The target was the type VI secretion system amidase effector Tae4 from the Telluria group.

Target sequence: MRPPLLTVMMHYPNRIKREDLYADIGWNDLVDNKAYNDTCAIRMSYGLLMAGVSLPGARMKAKAGVLKGRYMEPGQARLSNILRQQWGAPEVYKGEHAARNGIGLRTGVVSFFRIGGGHGGHIDLVVHKPGGRFQDCARVCFWDSETIWFWPLT

Starting nanobody, numbered sequentially along the chain: QVQLVESGGGLVQAGGSLRLSCAASGYTFSILNIGWFRQAPGKEREGVAAMIDSLNIPLYADSVKGRFTISRDKGKNTVYLQMDSLKPEDTATYYCAAHVLFPNGKLFFQWGQGTQVTVSS

Modelled complex:
Amino acid sequence: MRPPLLTVMMHYPNRIKREDLYADIGWNDLVDNKAYNDTCAIRMSYGLLMAGVSLPGARMKAKAGVLKGRYMEPGQARLSNILRQQWGAPEVYKGEHAARNGIGLRTGVVSFFRIGGGHGGHIDLVVHKPGGRFQDCARVCFWDSETIWFWPLT
Amino acid sequence: QVQLVESGGGLVQAGGSLRLSCAASGYTFSILNIGWFRQAPGKEREGVAAMIDSLNIPLYADSVKGRFTISRDKGKNTVYLQMDSLKPEDTATYYCAAHVLFPNGKLFFQWGQGTQVTVSS
Repeated sequence: MRPPLLTVMMHYPNRIKREDLYADIGWNDLVDNKAYNDTCAIRMSYGLLMAGVSLPGARMKAKAGVLKGRYMEPGQARLSNILRQQWGAPEVYKGEHAARNGIGLRTGVVSFFRIGGGHGGHIDLVVHKPGGRFQDCARVCFWDSETIWFWPLT
Repeated sequence: QVQLVESGGGLVQAGGSLRLSCAASGYTFSILNIGWFRQAPGKEREGVAAMIDSLNIPLYADSVKGRFTISRDKGKNTVYLQMDSLKPEDTATYYCAAHVLFPNGKLFFQWGQGTQVTVSS
């Protein structure tokens, strides 16, 4: 079952610093580890778990905080595949033009694959921000990605 | 450490209005997100309206859009829920909730005690 956007957003730690997030979940030892600099999948894991979504196969246990003992997924691609299992197939778009046209005014979870044609990925929430900006993200969008996955949340 | 205190609930006829208040108090914290959830007997708690720090706009559940309005006082210590055109289906205990950040880096989701709203037909 997909949660409402509002419920995920209420729990989504989009503005908290990485050091504070990692301290909350008991991962202080990872703050200086470059392999864990990218926090997007952990932040999505946090918001989804708090919204009641299970993440079967997630690899890393929170060691402290309200999520202590729960497994979180640090990898964007792996988290996206967990969500495919939980919510079914995403809408899949090749490139910015297809994604913007396909998503339209809807909101939900977005996962960006091969940002700028490179090796990077990002997972976030598509939202509407003040000033008439549609198809913005709670943290950041990478519409220049090769493949973009989308699950609508209302 | 942080207390959320709701007020303004009560009994109202369908079509009527109520204004809920949530006062946040405590020492040395930052409110990241604050909003309202509700729970009717035998149902799961559901989100109603929220002010999300990163969005600068409120979010609403589909069931209340156009009827409910969330707002915040200057200084962000009190949040309100104006509930207009109330329906019997809006009958529930309404909870204020906040995602707060303490100076030690601790992130905490705080609930209020709840205030009852009853809408008679």

All structures and binding outcomes described here came from computation, and none was measured.

## Trial 1: I34V, L55F, L59I and F109N

Together, I34V, L55F, L59I and F109N were predicted to impair binding severely. The binder's Leu55 and Leu59, in CDR2, had rested against target Met9, while Phe109 in CDR3 had covered target Met10 and His11. Ile34 only grazed Met10. The variant could not be placed reliably on the target. Putting polar asparagine against Met10 may have been costly, but no substitution could be blamed individually.

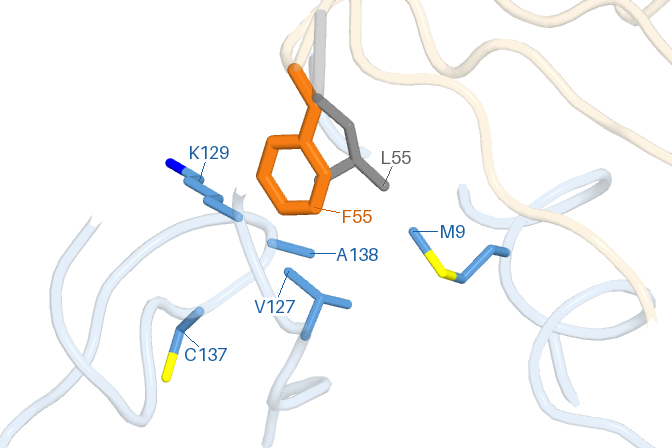
L55F near target Met9, Val127 and Ala138, with the old side chain gray, the new one orange and target residues blue. Here and below, any dashes link polar atoms that lie close in one sampled model; the discussion ignores those that don't recur across predictions.

## Trial 2: A97W

With A97W, in CDR3, the modelled interaction became much weaker. The binder's Ala97 had been just within reach of target Met10, and the tryptophan variant had no dependable bound structure. Although both residues are nonpolar, the large, rigid indole probably needed more room than the site offered.

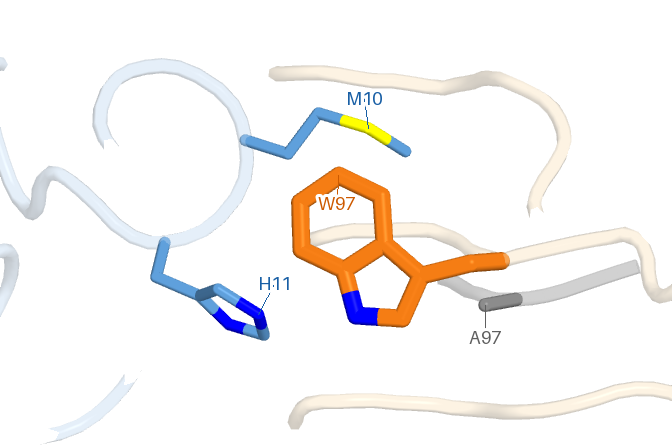
A97W beside target Met10 and His11.

## Trial 3: N33F, G35I, I52M and A97I

Predicted affinity fell sharply with N33F, G35I, I52M and A97I, and no credible complex emerged. The binder's Asn33, in CDR1, had hydrogen-bonded to the backbone of target Met10, which a phenylalanine side chain cannot do. Binder Ile52 had lain against target Met9 and Met10, with Gly35 and Ala97 at the fringe of Met10. The lost bond and crowding around this helix were both plausible causes.

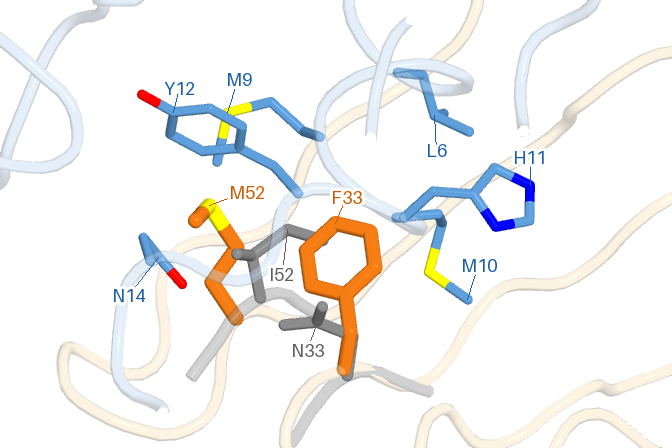
N33F and I52M, laid onto the earlier design's pose, near target Met9, Met10 and His11.

## Trial 4: G105A and K106R

The CDR3 pair G105A and K106R was predicted to improve binding. The binder's Gly105 and Lys106 had made only glancing contacts. Now Ala105 leaned on target Asp20, and Arg106 formed a salt bridge with target Asp24 and a hydrogen bond to its backbone. Arginine's broad, positively charged end suits such an acidic patch, though the two substitutions were not tested apart.

Elsewhere, binder His99 gained a hydrogen bond to the backbone of target His11, and binder Leu59 lost touch with target Leu6. This variant became the running best.

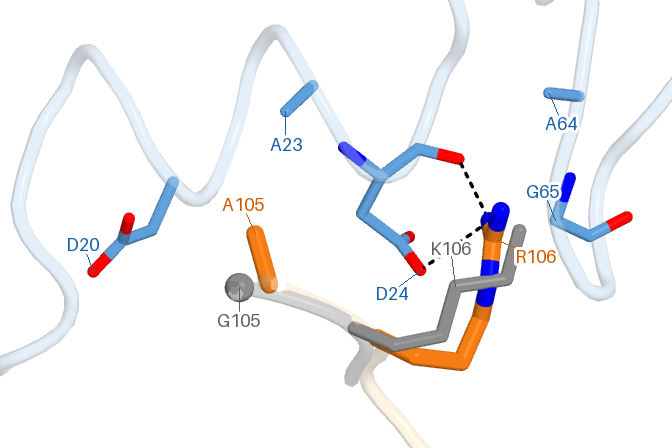
K106R and G105A beside target Asp20, Ala23 and Asp24.

## Trial 5: A98E

A98E, in CDR3, weakened the modelled interaction. Like the alanine, binder Glu98 hardly reached target Met10, but other contacts shifted. Binder Asn33 and His99 lost their hydrogen bonds to the target backbone, and Ala50 left target Leu6. New contacts from binder Leu59 and Leu101 apparently did not compensate. The larger, charged side chain may have disturbed its neighbours, and Ala98 was kept.

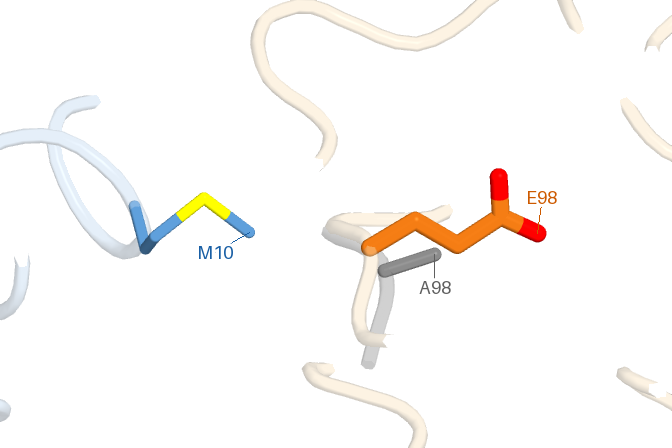
A98E near target Met10.

## Trial 6: G35Y

A large decrease in predicted affinity followed G35Y. The binder's Gly35, in CDR1, had sat at the edge of target Met10, and the variant yielded no trustworthy arrangement of the two proteins. Glycine probably left space for the methionine or for neighbouring binder residues, space that a tyrosine ring would have taken.

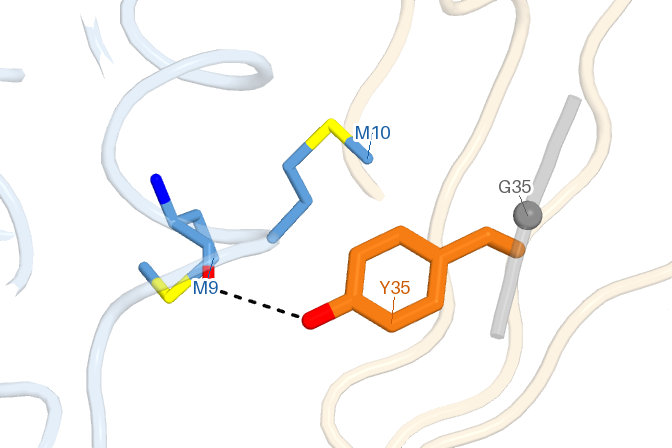
G35Y near target Met9 and Met10.

## Trial 7: H99F

H99F, in CDR3, strengthened the modelled interaction. The binder's His99 had touched target His11 and Pro13 and hydrogen-bonded to the His11 backbone. Phe99 gave up that bond but lay against target His11, Tyr12, Pro13 and Tyr46, while binder Leu55 lost contact with target Ala138. A nonpolar ring appeared to suit this cluster of aromatic and proline rings better than a polar one. The substitution joined the running best.

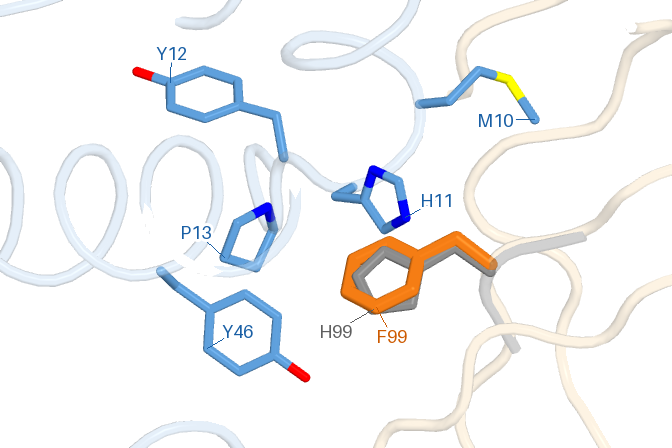
H99F among target His11, Tyr12, Pro13 and Tyr46.

## Trial 8: L101Q

Predicted affinity was essentially unchanged by L101Q, in CDR3. The binder's Leu101 had rested on target Ile16, whereas Gln101 hydrogen-bonded to target Asp20. With a nonpolar and an acidic partner both nearby, one kind of contact seemed to replace the other at little net cost. Leu101 stayed.

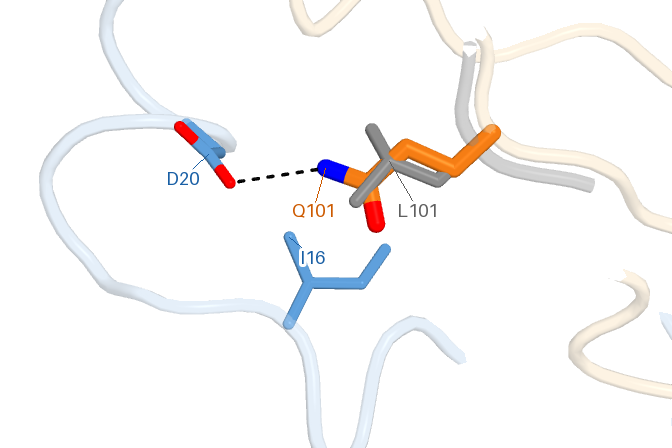
L101Q near target Ile16 and Asp20.

## Trial 9: N104G

N104G left the modelled interaction about as strong as before. Neither asparagine nor glycine at this CDR3 position made a lasting contact with the target, which probably explained why the side chain was dispensable. The running best retained Asn104.

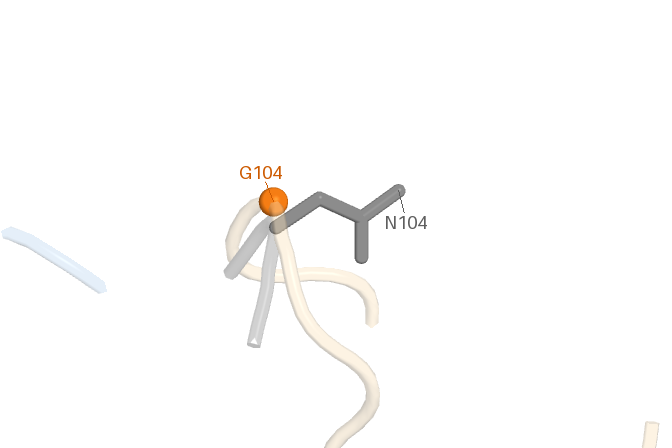
N104G, with no target residue close enough to be drawn.

## Trial 10: I34T, G35V, S54M and L107E

The combination of I34T, G35V, S54M and L107E was predicted to impair binding greatly, leaving the complex poorly defined. The binder's Ser54, in CDR2, had hydrogen-bonded to target Asn14 and the backbone of Ala138. Leu107, in CDR3, had nestled against target Ile16, Asp24 and Tyr46.

Methionine removed the serine hydroxyl, and glutamate would have brought a negative charge close to Asp24. Either could have mattered, as could the branched side chains introduced at binder positions 34 and 35, near target Met10.

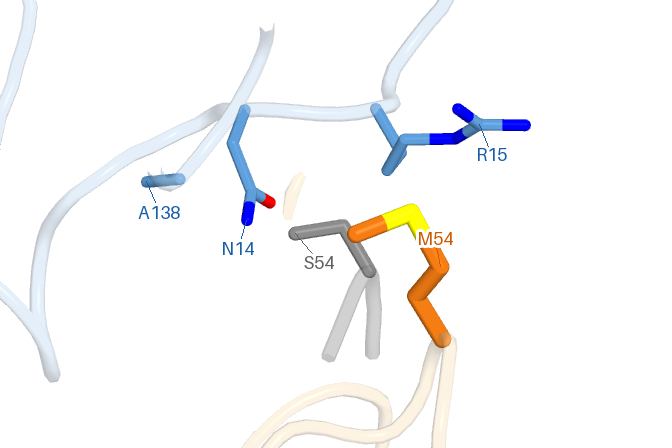
S54M, laid onto the earlier design's pose, near target Asn14, Arg15 and Ala138.

## Trial 11: I34K, D53Q, L59F and L107Y

The modelled interaction became far weaker with I34K, D53Q, L59F and L107Y, and no convincing bound structure was found. The binder's Leu59 had fitted against target Leu6, Met9 and Val127, and Leu107 against target Ile16, Asp24 and Tyr46. Aromatic rings may have been too bulky for these sites. Binder Ile34 and Asp53 had scarcely met the target, but both substitutions altered charge and could also have contributed.

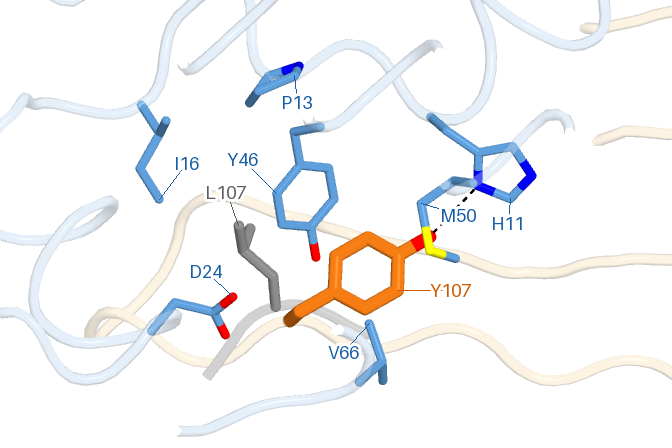
L107Y near target Ile16, Asp24, Tyr46 and Met50.

## Trial 12: A50P and I57L

Two CDR2 substitutions, A50P and I57L, lowered predicted affinity steeply. The binder's Ala50 had contacted target Met10, and Ile57 had lain along target Lys129 and Pro130. The variant's position on the target was uncertain. Proline restricts the backbone and removes its amide hydrogen, making it the likelier disruption, although this trial could not separate the two.

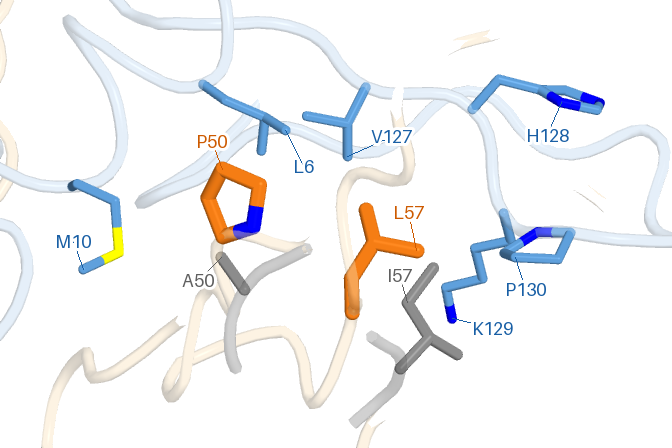
I57L and A50P, laid onto the earlier design's pose, near target Leu6, Met10, Lys129 and Pro130.

## Trial 13: F108Y

F108Y, in CDR3, made no appreciable difference to predicted affinity. The binder's ring touched target Val66 both before and after, and the added hydroxyl found no partner on the target. The shared ring presumably did the work, and Phe108 remained.

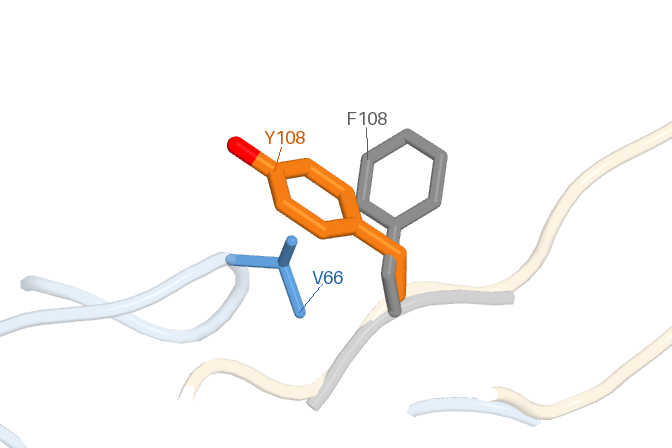
F108Y beside target Val66.

## Trial 14: I34M

With I34M, in CDR1, the modelled interaction held steady. The binder's Met34 only brushed target Met10, as isoleucine had. Contacts appeared elsewhere, including binder Leu32 with target Ile16 and binder Leu55 with target Ala138, but they brought no clear predicted benefit. The position seemed to tolerate another hydrophobic residue of similar size. The substitution was not carried forward.

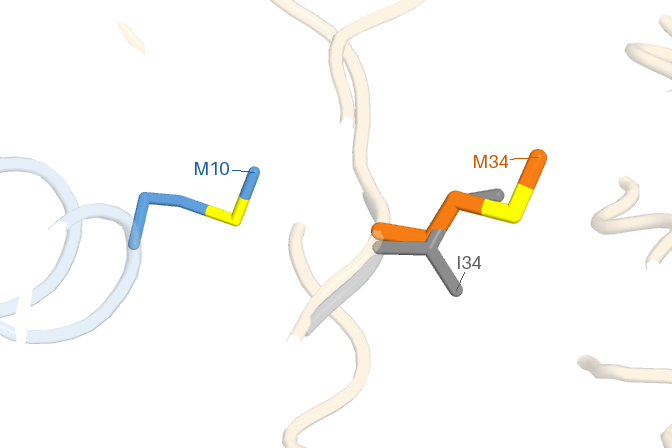
I34M near target Met10.

## Trial 15: I57L, A97V, A105G and F109M

Predicted affinity increased with I57L, A97V, A105G and F109M. The binder's Leu57 kept target Pro130 and exchanged Lys129 for the nonpolar Val127. Val97 made firm contact with target Met10, which alanine had only skimmed. The restored Gly105 gave up alanine's contact with target Asp20 and formed a hydrogen bond with target Asp24, backbone to backbone. Met109 preserved the contacts with target Met10 and His11.

Binder Leu32, Phe37 and Leu55 also gained contacts with target Ile16, Leu6 and Ala138, respectively, while binder Ala50 left Met10. Valine may have filled a gap too small for tryptophan, but no substitution could take sole credit. The tolerance of Leu57 here pointed further toward Pro50 as the problem in trial 12. All four entered the running best.

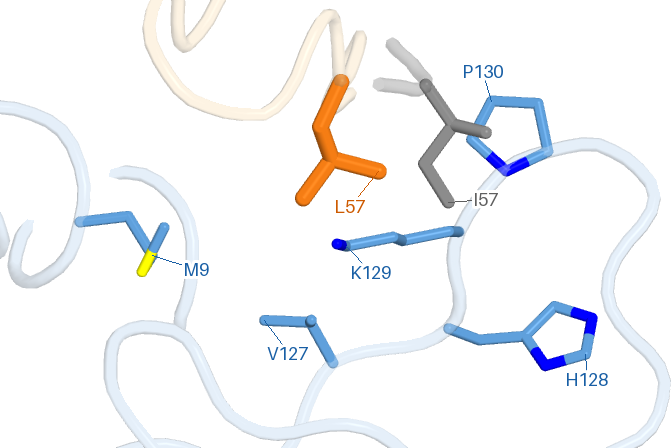
I57L near target Val127, Lys129 and Pro130.

## Trial 16: L101Q

Tried on the new running best, L101Q again left predicted affinity about the same. The binder's Leu101 had touched target Ile16 and Asp20. Gln101 kept the Ile16 contact and hydrogen-bonded to Asp20, but the backbone bond between binder Gly105 and target Asp24 disappeared. The gain and loss may have cancelled, and leucine was retained.

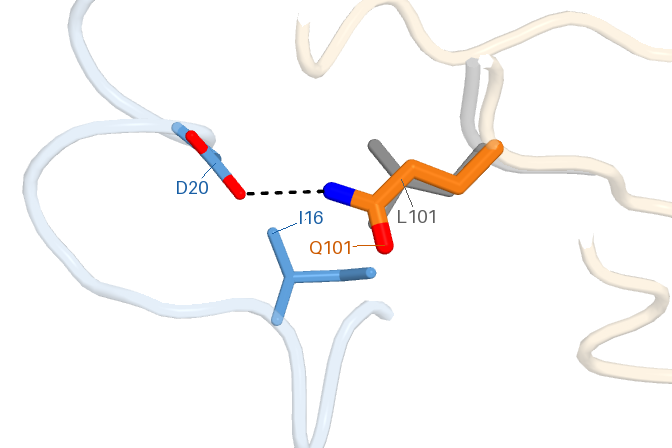
L101Q beside target Ile16 and Asp20.

## The resulting design

The best design overall came from trial 15 and differed from the start by I57L, A97V, H99F, K106R and F109M. Its predicted affinity was far higher than that of the start, and its interface was modelled with confidence.

Final nanobody: QVQLVESGGGLVQAGGSLRLSCAASGYTFSILNIGWFRQAPGKEREGVAAMIDSLNLPLYADSVKGRFTISRDKGKNTVYLQMDSLKPEDTATYYCVAFVLFPNGRLFMQWGQGTQVTVSS

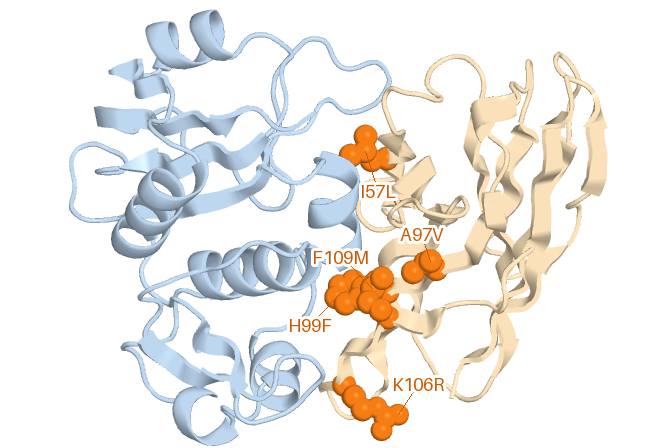
The whole final complex, with the target pale blue, the binder pale orange and side chains that differ from the start as orange spheres.

The predictions favored a close, mostly nonpolar fit around the target helix bearing Leu6, Met9 and Met10. The binder supplied it through framework Phe37 and the aliphatic Ala50, Ile52, Leu59, Val97 and Met109, with Leu55 and Leu57 extending to the target loops around Pro130 and Ala138. Phenylalanine at binder position 99, against target His11, Pro13 and Tyr46, was the one substitution predicted to improve binding by itself.

Polar contacts complemented this surface. Binder Asn33 bonded to the target helix backbone, Ser54 to target Asn14 and Arg15, and the backbones of Gly105 and Leu107 to target Asp24. Leu107 also covered target Ile16 and Tyr46. Arg106 arrived in a favorable pair, although its salt bridge was not among the final contacts. Binder positions 34, 101, 104 and 108 each accepted an alternative without predicted gain.

The predictions most clearly disfavored large rings at binder positions 35 and 97 and, less severely, glutamate at 98. Proline at 50, loss of the polar side chains at 33 and 54, and replacement of Leu59 or Leu107 appeared only in unfavorable combinations, so they remained suspected liabilities.